# Interface mutants of a minibinder against a DUF3833 family protein

The target is a DUF3833 family protein from Sphingomonadales.

Target sequence: MRPHGALQRWVGMRLLFSMSLILVAGCAGTPRLPAADVEAAAFPAIRFFEGRTEGSGRLKVVLKAPVPVTVQSLGRVAGDGSILLTQRIREGAKPERTREWQIREIAPGRYSGALTDAVGPVTGEARGNRLRFAYRMRSGLDVEQWLTLARDGRSADNVLVVRKFGVTVATLQETIRKVG

Starting binder sequence: SDDEDILLEGKVRYNGKTGRLTVRKLEDRTYIFSLVDKNGETINSVEVPNIKSEKELKLHHEVIKEVIEEFQN

Predicted starting complex, target first:
């Protein structure tokens, strides 16, 4: 008698198909922004970044595995009220890189400045607890980032989107915290 | 049958290797971009919504290829 092996294969094959289908279903989406409180006091960008801040998050480039990112920042306020922000950035296994921002408030909740390797100005706007920066890098990348201030005023979630010719090519999701 | 539905494909360099970047339509205005190795195995894929024209699709394919080659891990 030849028993029963076909029944066991049939059952196992169904289960494998179901699990494979679930594991293949993936969507690459831009991270959702945290809820904003537009009635809150405007995100005080210069005061938030003054002194030491640290960021920790993950960078997702399209079709690549996410990599960890850490940012250590020092902000110094100049006599004219602008901030000079020096950042040391670690991305995955890459060598540490640095960049520098200079940002001034040109009207209540509106910012202008410069960034290492950017073309033209950095622009910023605070509305409630949400702060948006936008800039273009010399490499041809357009960057938008939205910071959402936590209720304690000592941390912010940052969602950053990188586009090239209008195509979203990378996202960063990080938490930035004042230290010291 | 998935090979018959490929709308765009092109060679791409990734992690020091050569593969292909393929595009298939998933549903209206939504396309799946797949990084495929030399053996035909899909390494990774991403669904890209809100592509409204063939011109925009071709732009996405070219830009994503360039980014994969430029932003290597």

All structures and binding outcomes described here are computed predictions, and none has been measured.

## 1. Mutant V63F/I68T

Both swaps lie in the binder's helix, where Val63 rests against target Lys164, Phe165 and Val167, and Ile68 against target Leu63. The mutant is far less likely to bind, by the model, and the starting design remains the baseline.

The binder adopts a different pose, with Phe63 against target Glu125, Ala126, Arg127 and Arg130, and Thr68 grazing target Arg132. The ring may crowd the original site while threonine offers less hydrophobic surface, but the two effects are not separated.

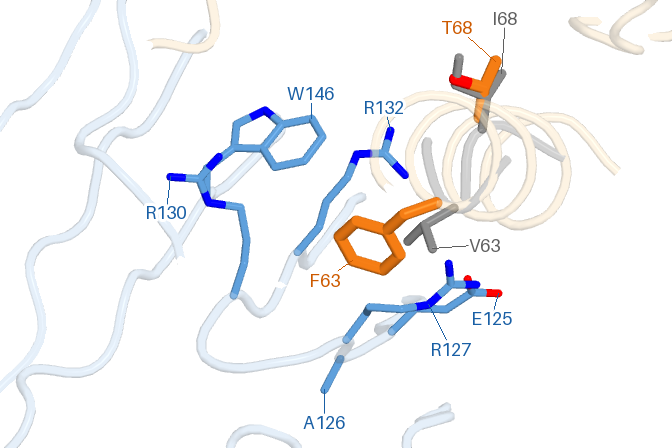
V63F/I68T near target Glu125, Ala126, Arg127, Arg130 and Arg132, with the old binder laid onto the new pose, old side chains in gray, new ones in orange and target residues in blue. The close-ups each come from a single predicted structure, whose polar contacts are dashed; only those that persist from model to model count as bonds in the text.

## 2. Mutant N44S/Q72H

Binder Asn44, on strand 4, lies against target Leu63 and hydrogen-bonds to its backbone. Gln72, in the binder's C-terminal loop, only brushes target Lys64. The pair is predicted to boost binding, and this mutant becomes the baseline.

Ser44 keeps both interactions with a shorter side chain. His72 hydrogen-bonds to the backbone of target Val62 and rests on target Leu63 and Lys64. Either swap could improve the fit to this target loop.

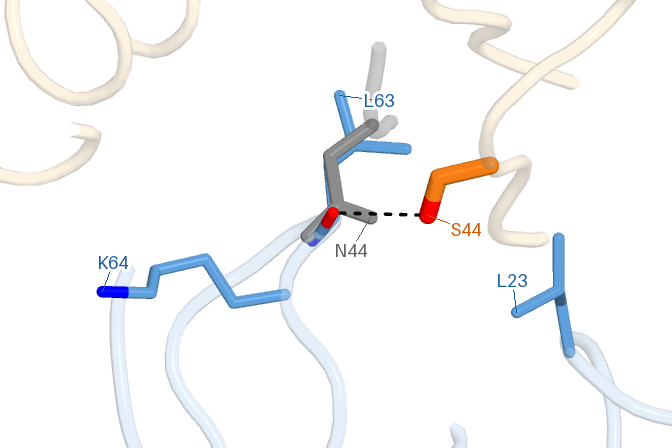
N44S beside target Leu23, Leu63 and Lys64.

## 3. Mutant E27S/H72Q

Binder Glu27, on strand 2, has no consistent target contact, while His72 engages target Val62, Leu63 and Lys64. The mutant scores about level with the baseline and is not adopted.

Ser27 stays off the target, and Gln72 only skims target Lys64. The pose shifts, and binder Val46 gains contact with target Val62. The histidine's contacts thus appear dispensable here, which suggests that Ser44 contributes to the gain in mutant 2.

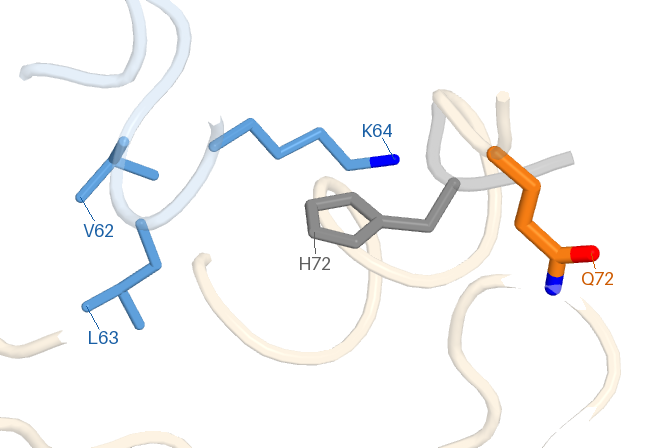
H72Q beside target Val62, Leu63 and Lys64.

## 4. Mutant E47L/H60F

Binder Glu47, on strand 4, grazes target Ala28, and His60, in the helix, sits against target Val167. The mutant scores below the baseline and is set aside.

Leu47 makes only glancing contact with target Leu23 and Val24, Phe60 still meets target Val167, and binder Phe71 picks up target Leu141. These contacts do not explain the decline. Possibly the new hydrophobic side chains are too poorly buried to repay the loss of polar ones.

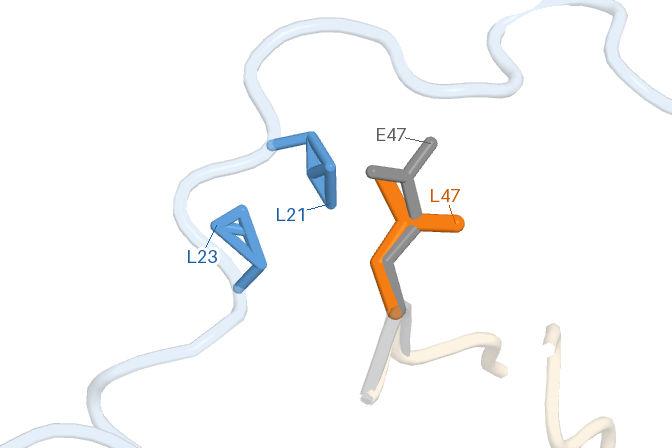
E47L near target Leu21 and Leu23, with the old binder laid onto the new pose.

## 5. Mutant R29D/S44N/N50D/H72F

Arg29 and Asn50 occupy binder loops with no lasting target contact. Binder Ser44 and His72 hydrogen-bond to the backbones of target Leu63 and Val62, respectively. Together the swaps are predicted to diminish binding, and none is kept.

Asn44 retains its bond, and neither aspartate engages the target. Phe72 still covers target Leu63 and Lys64, but its ring cannot supply the hydrogen bond. Since mutant 3 tolerates losing that bond, the return to asparagine or the added negative charge may matter more.

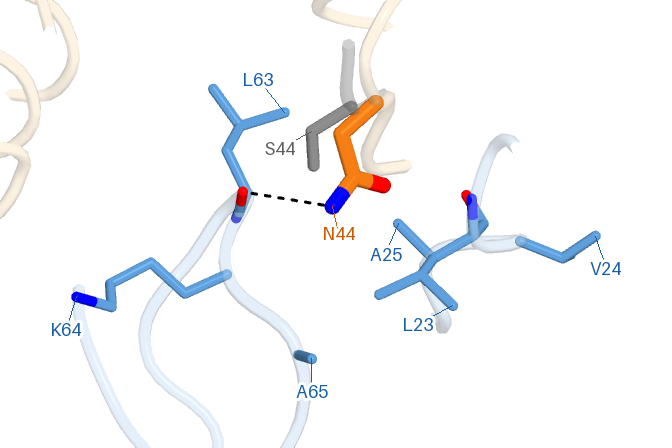
S44N among target Leu23, Val24, Leu63 and Lys64.

## 6. Mutant E66Y/V67I

In the binder's helix, Glu66 forms a salt bridge with target Lys164, and Val67 nestles against target Val62 and Val169. Predicted binding is essentially unchanged, so the baseline stands.

Tyr66 lies against the lysine, and Ile67 keeps the valine's partners. Binder Leu59 gains target Phe165, while binder Glu70 loses its own salt bridge to Lys164. Charge pairing here seems replaceable, perhaps because an aromatic ring along the lysine and extra hydrophobic contact compensate.

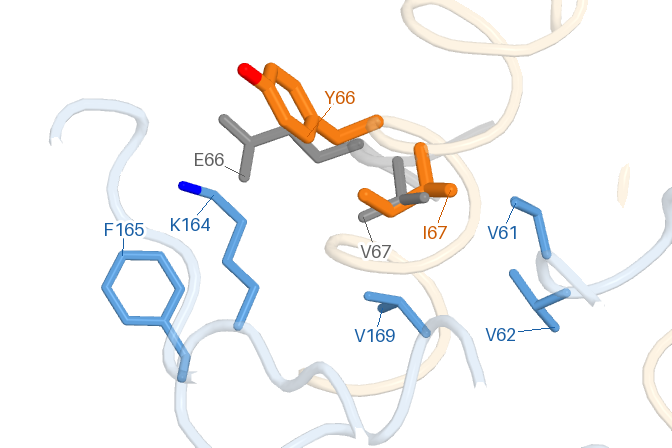
E66Y and V67I with target Val62, Lys164, Phe165 and Val169.

## 7. Mutant H60L/I64Y/V67L/I68V

These swaps run along the binder's helix. His60 contacts target Val167, Ile64 target Val62 and Val167, Val67 target Val62 and Val169, and Ile68 target Leu63. The mutant scores far below the baseline and is discarded.

Leu60, Tyr64 and Leu67 keep those partners, and Leu67 adds target Val61, but Val68 hardly reaches the leucine. The pose shifts, parting binder Leu59 from target Val167 and binder Val63 from target Lys164. This face probably depends on side-chain shape as well as hydrophobicity, though no single swap can be blamed.

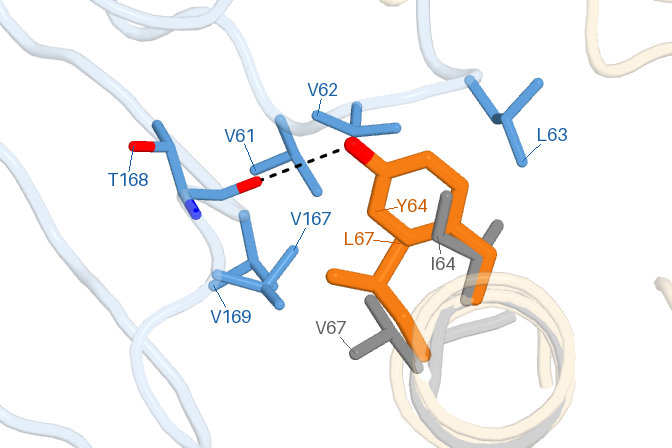
I64Y and V67L against target Val61, Val62, Val167 and Val169, with the old binder laid onto the new pose.

## 8. Mutant E66I/E70L

Glu66 and Glu70, a turn apart on the binder's helix, both form salt bridges with target Lys164. By the model, the mutant is less likely to bind, and the glutamates stay.

Ile66 still touches the lysine, but Leu70 leaves the interface, and in the shifted pose binder Val46 loses target Ala28. Lost charge pairing cannot be the whole reason, because mutant 6 also lacks both bridges. These aliphatic replacements may simply provide less compensation.

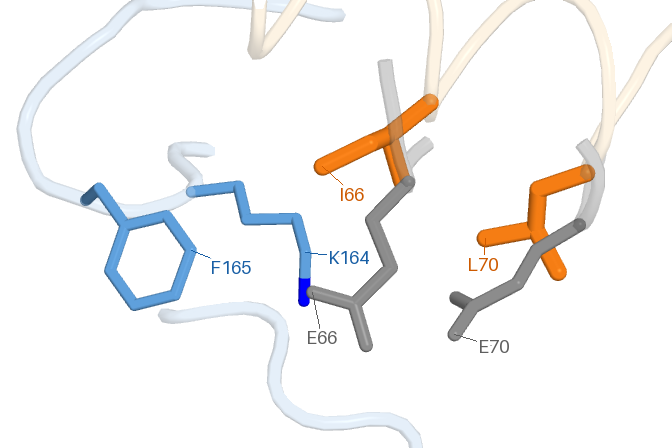
E66I/E70L beside target Lys164 and Phe165.

## 9. Mutant T22V/V48I/H61F/V67I

Binder Thr22 (strand 2) and His61 (helix) make no regular target contact. Val48 (strand 4) brushes target Ala28, and Val67 (helix) meets target Val62 and Val169. The mutant scores above the baseline and replaces it, so these swaps join N44S/Q72H.

Each new residue keeps its predecessor's contact pattern. As in mutant 6, which shares V67I, binder Leu59 gains target Phe165 and binder Glu70 loses its salt bridge. The more hydrophobic residues may firm up the binder's own fold and seat the helix better, but their individual roles are unresolved.

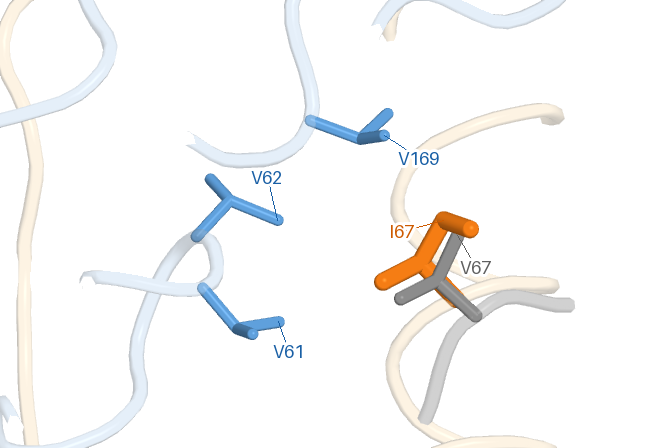
V67I against target Val61, Val62 and Val169.

## 10. Mutant T42F/I43V/S45Y/F71E

Binder Thr42 and Ile43, where a loop enters strand 4, graze target Leu21, and Ser45 skims target Ile22, Leu23, Val24 and Leu63. Phe71, in the helix, makes a backbone hydrogen bond to target Lys64. The combination is predicted to diminish binding and is dropped.

Phe42 reaches target Arg14, Tyr45 meets target Phe17, Glu71 forms a salt bridge with target Lys64, and Val43 disengages. However, the pose shifts: binder Ile67 loses target Val62, and His72 loses target Val62 and Leu63. The new peripheral contacts seem to come at the expense of central ones.

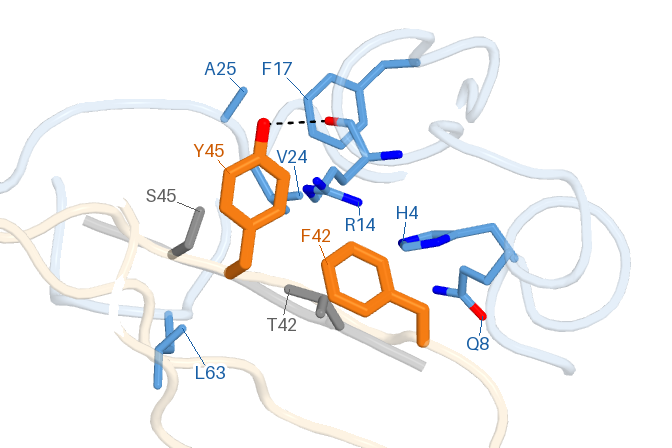
T42F and S45Y near target Arg14, Phe17, Val24 and Leu63.

## 11. Mutant I43L/L59F/V63A/E66D

Binder Ile43 lightly touches target Leu21. In the helix, Leu59 and Val63 cover target Phe165 and Val167, while Val63 and Glu66 engage target Lys164. The model rates this mutant far less likely to bind, and the baseline holds.

Leu43 loses contact, Phe59 only grazes the leucine's partners, and Ala63 no longer reaches target Phe165. Asp66 preserves the salt bridge, and binder Phe71 gains target Val61. Poorer coverage of the hydrophobic patch around target Phe165 is the likeliest cause.

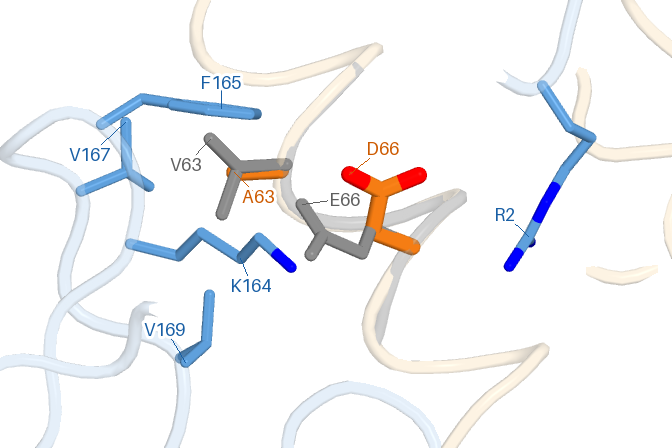
V63A and E66D near target Lys164, Phe165 and Val167, with the old binder laid onto the new pose.

## 12. Mutant V23A/E41D/I43V/F71Y

Binder Val23, on strand 2, lies off the interface. Loop residue Glu41 brushes target Ser18, Ile43 brushes target Leu21, and Phe71 has its backbone hydrogen bond to target Lys64. The mutant is about as likely to bind as the baseline, by the model, and is not carried forward.

Ala23, Asp41 and Val43 have no persistent target partner, so the faint contacts lost probably contribute little. Tyr71 keeps the backbone bond, which needs no particular side chain.

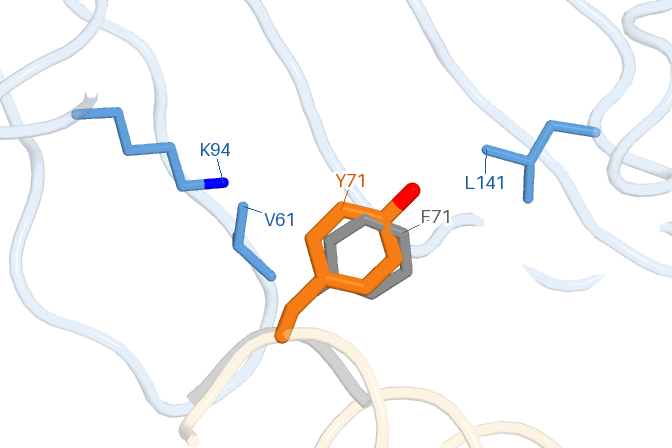
F71Y near target Val61, Lys94 and Leu141.

## 13. Mutant G16K/K55A

Neither Gly16, in a binder loop, nor Lys55, in its helix, holds a contact with the target. The mutant scores on a par with the baseline, which is retained.

Lys16 and Ala55 also stay clear of the target. The swaps preserve net charge and lie outside the interface, which plausibly accounts for their neutrality.

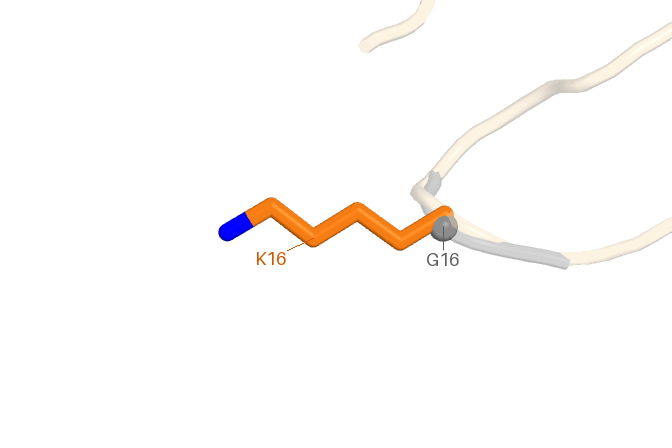
G16K with the old binder laid onto the new pose and no target residue near enough to draw.

## 14. Mutant L59A/E66P

Binder Leu59 leans on target Phe165 and Val167, and Glu66 pairs with target Lys164. These helix swaps are predicted to diminish binding sharply and are rejected.

Neither Ala59 nor Pro66 maintains a target contact, the pose shifts, and binder Ile67 loses target Val62. Alanine is probably too short to cover the patch, and proline, which lacks a backbone amide hydrogen, may distort the helix. Either could account for the drop.

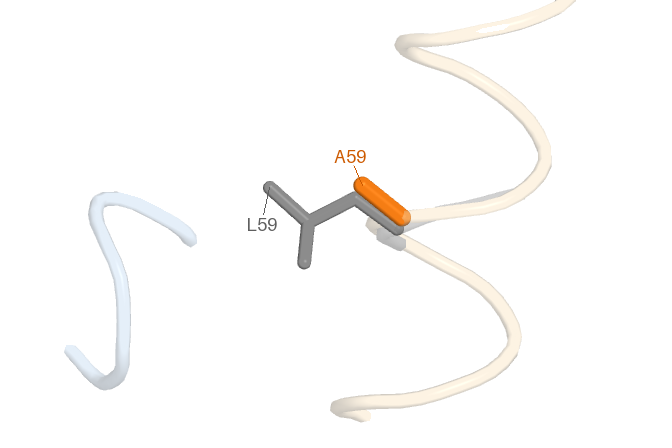
L59A with the old binder laid onto the new pose and no target residue within drawing range.

## 15. Mutant E41D/S44N/E47G/F71L

Binder Glu41 and Glu47 make faint contact with target Ser18 and Ala28, respectively. Ser44 hydrogen-bonds to target Leu63, and Phe71 to target Lys64. The mutant scores below the baseline and is not kept.

Asn44 and Leu71 preserve those bonds, Leu71 adds target Val61, and Gly47 forms a backbone-to-backbone bond with target Ala28. Asp41 disengages, and the shifted pose separates binder Ile67 from target Val62. Glycine may loosen strand 4, and S44N again accompanies a decline, although neither is tested alone.

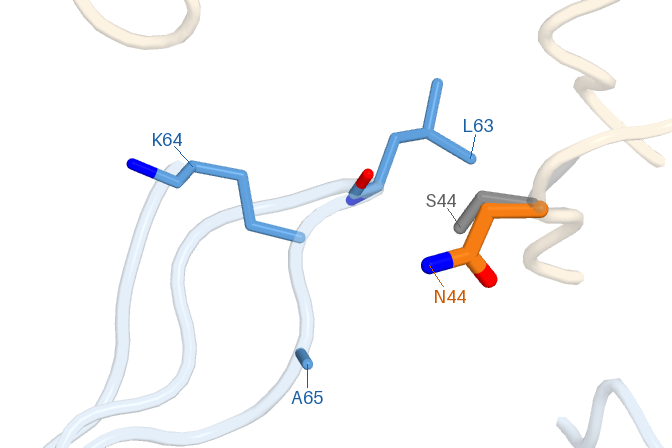
S44N beside target Leu63, Lys64 and Ala65, with the old binder laid onto the new pose.

## 16. Mutant S44I/S45V

On the binder's strand 4, Ser44 hydrogen-bonds to the backbone of target Leu63, and Ser45 lightly contacts target Ile22, Leu23, Val24 and Leu63. The mutant is much less likely to bind, by the model, so both serines remain.

Ile44 lies against target Leu63 and Lys64 without the hydrogen bond, while Val45 gains a backbone-to-backbone bond with target Leu23. Binder Glu70 regains target Lys164, but Leu59 loses target Phe165. A likely cost is placing a nonpolar side chain beside a backbone group that needs a polar partner, though Val45 may contribute.

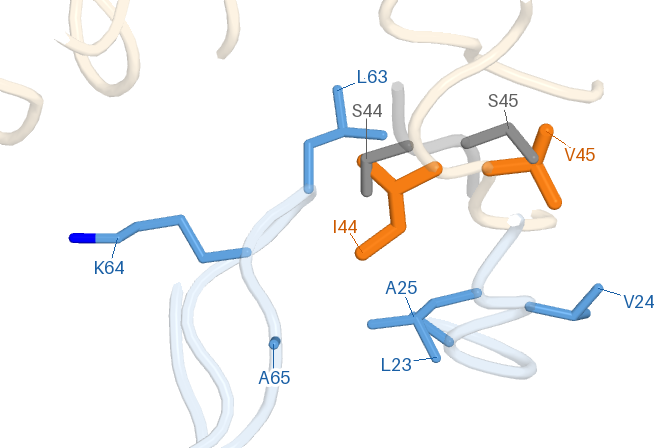
S44I/S45V among target Leu23, Val24, Leu63 and Lys64.

## 17. Mutant I43N/S45M/V46L/I68W

Binder Ile43 and Ser45 skim the target stretch from Leu21 to Val24, with Ser45 also brushing target Leu63. Val46 (strand 4) and Ile68 (helix) both press against that leucine. The mutant scores far below the baseline and is discarded.

Asn43 loses contact, and Met45 only grazes target Ile22 and Leu63. Leu46 adds target Val62, Trp68 adds target Lys64, and binder Phe71 gains target Val61. Yet binder Ile67 loses target Val62, and His72 loses target Val62 and Leu63. The added bulk probably displaces these neighbors from the target loop.

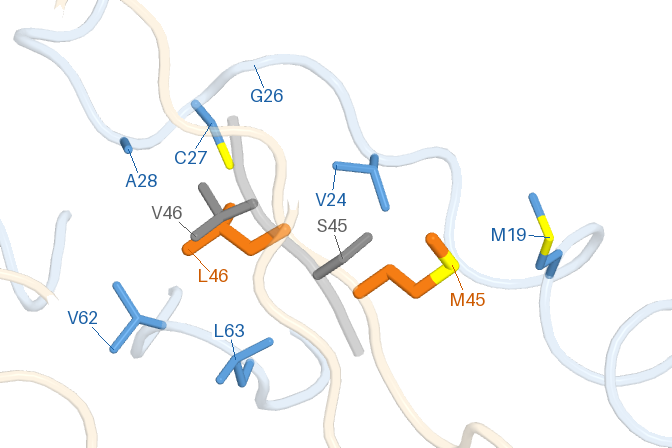
S45M and V46L near target Val24, Ala28, Val62 and Leu63.

## Final design and target preferences

The best design is mutant 9, which carries T22V/N44S/V48I/H61F/V67I/Q72H. It scores far above the starting design, and its interface is predicted with confidence.

Final binder sequence: SDDEDILLEGKVRYNGKTGRLVVRKLEDRTYIFSLVDKNGETISSVEIPNIKSEKELKLHFEVIKEIIEEFHN

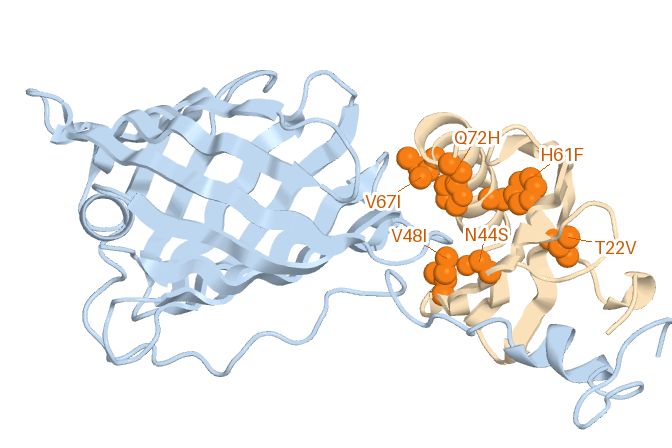
The final complex, with the target in pale blue, the binder in pale orange and side chains that differ from the start as orange spheres.

The predictions favor a helix that lays medium-sized aliphatic side chains across two hydrophobic target patches. Binder Leu59 and Val63 cover target Phe165 and Val167, with His60 alongside, while binder Ile64, Ile67 and Ile68 cover target Val62, Leu63 and Val169. Strand 4 adds Val46 against target Leu63 and Pro49 against target Ala28.

They also favor a small hydrogen-bonding residue, serine, at binder position 44, facing the backbone of target Leu63. Binder His72 bonds to the same loop and Glu66 pairs with target Lys164, but both appear replaceable, by glutamine and tyrosine respectively. Binder position 71 accepts phenylalanine or tyrosine, and hydrophobic residues at 22, 48 and 61 may support the fold.

Because every mutant combines swaps, these preferences are inferences. The predictions argue against large aromatics at binder positions 59, 63, 64 and 68, shortened side chains at 59, 63 and 68, proline within the helix, a nonpolar residue at 44, and peripheral contacts gained at the cost of the hold on target Val62 and Leu63.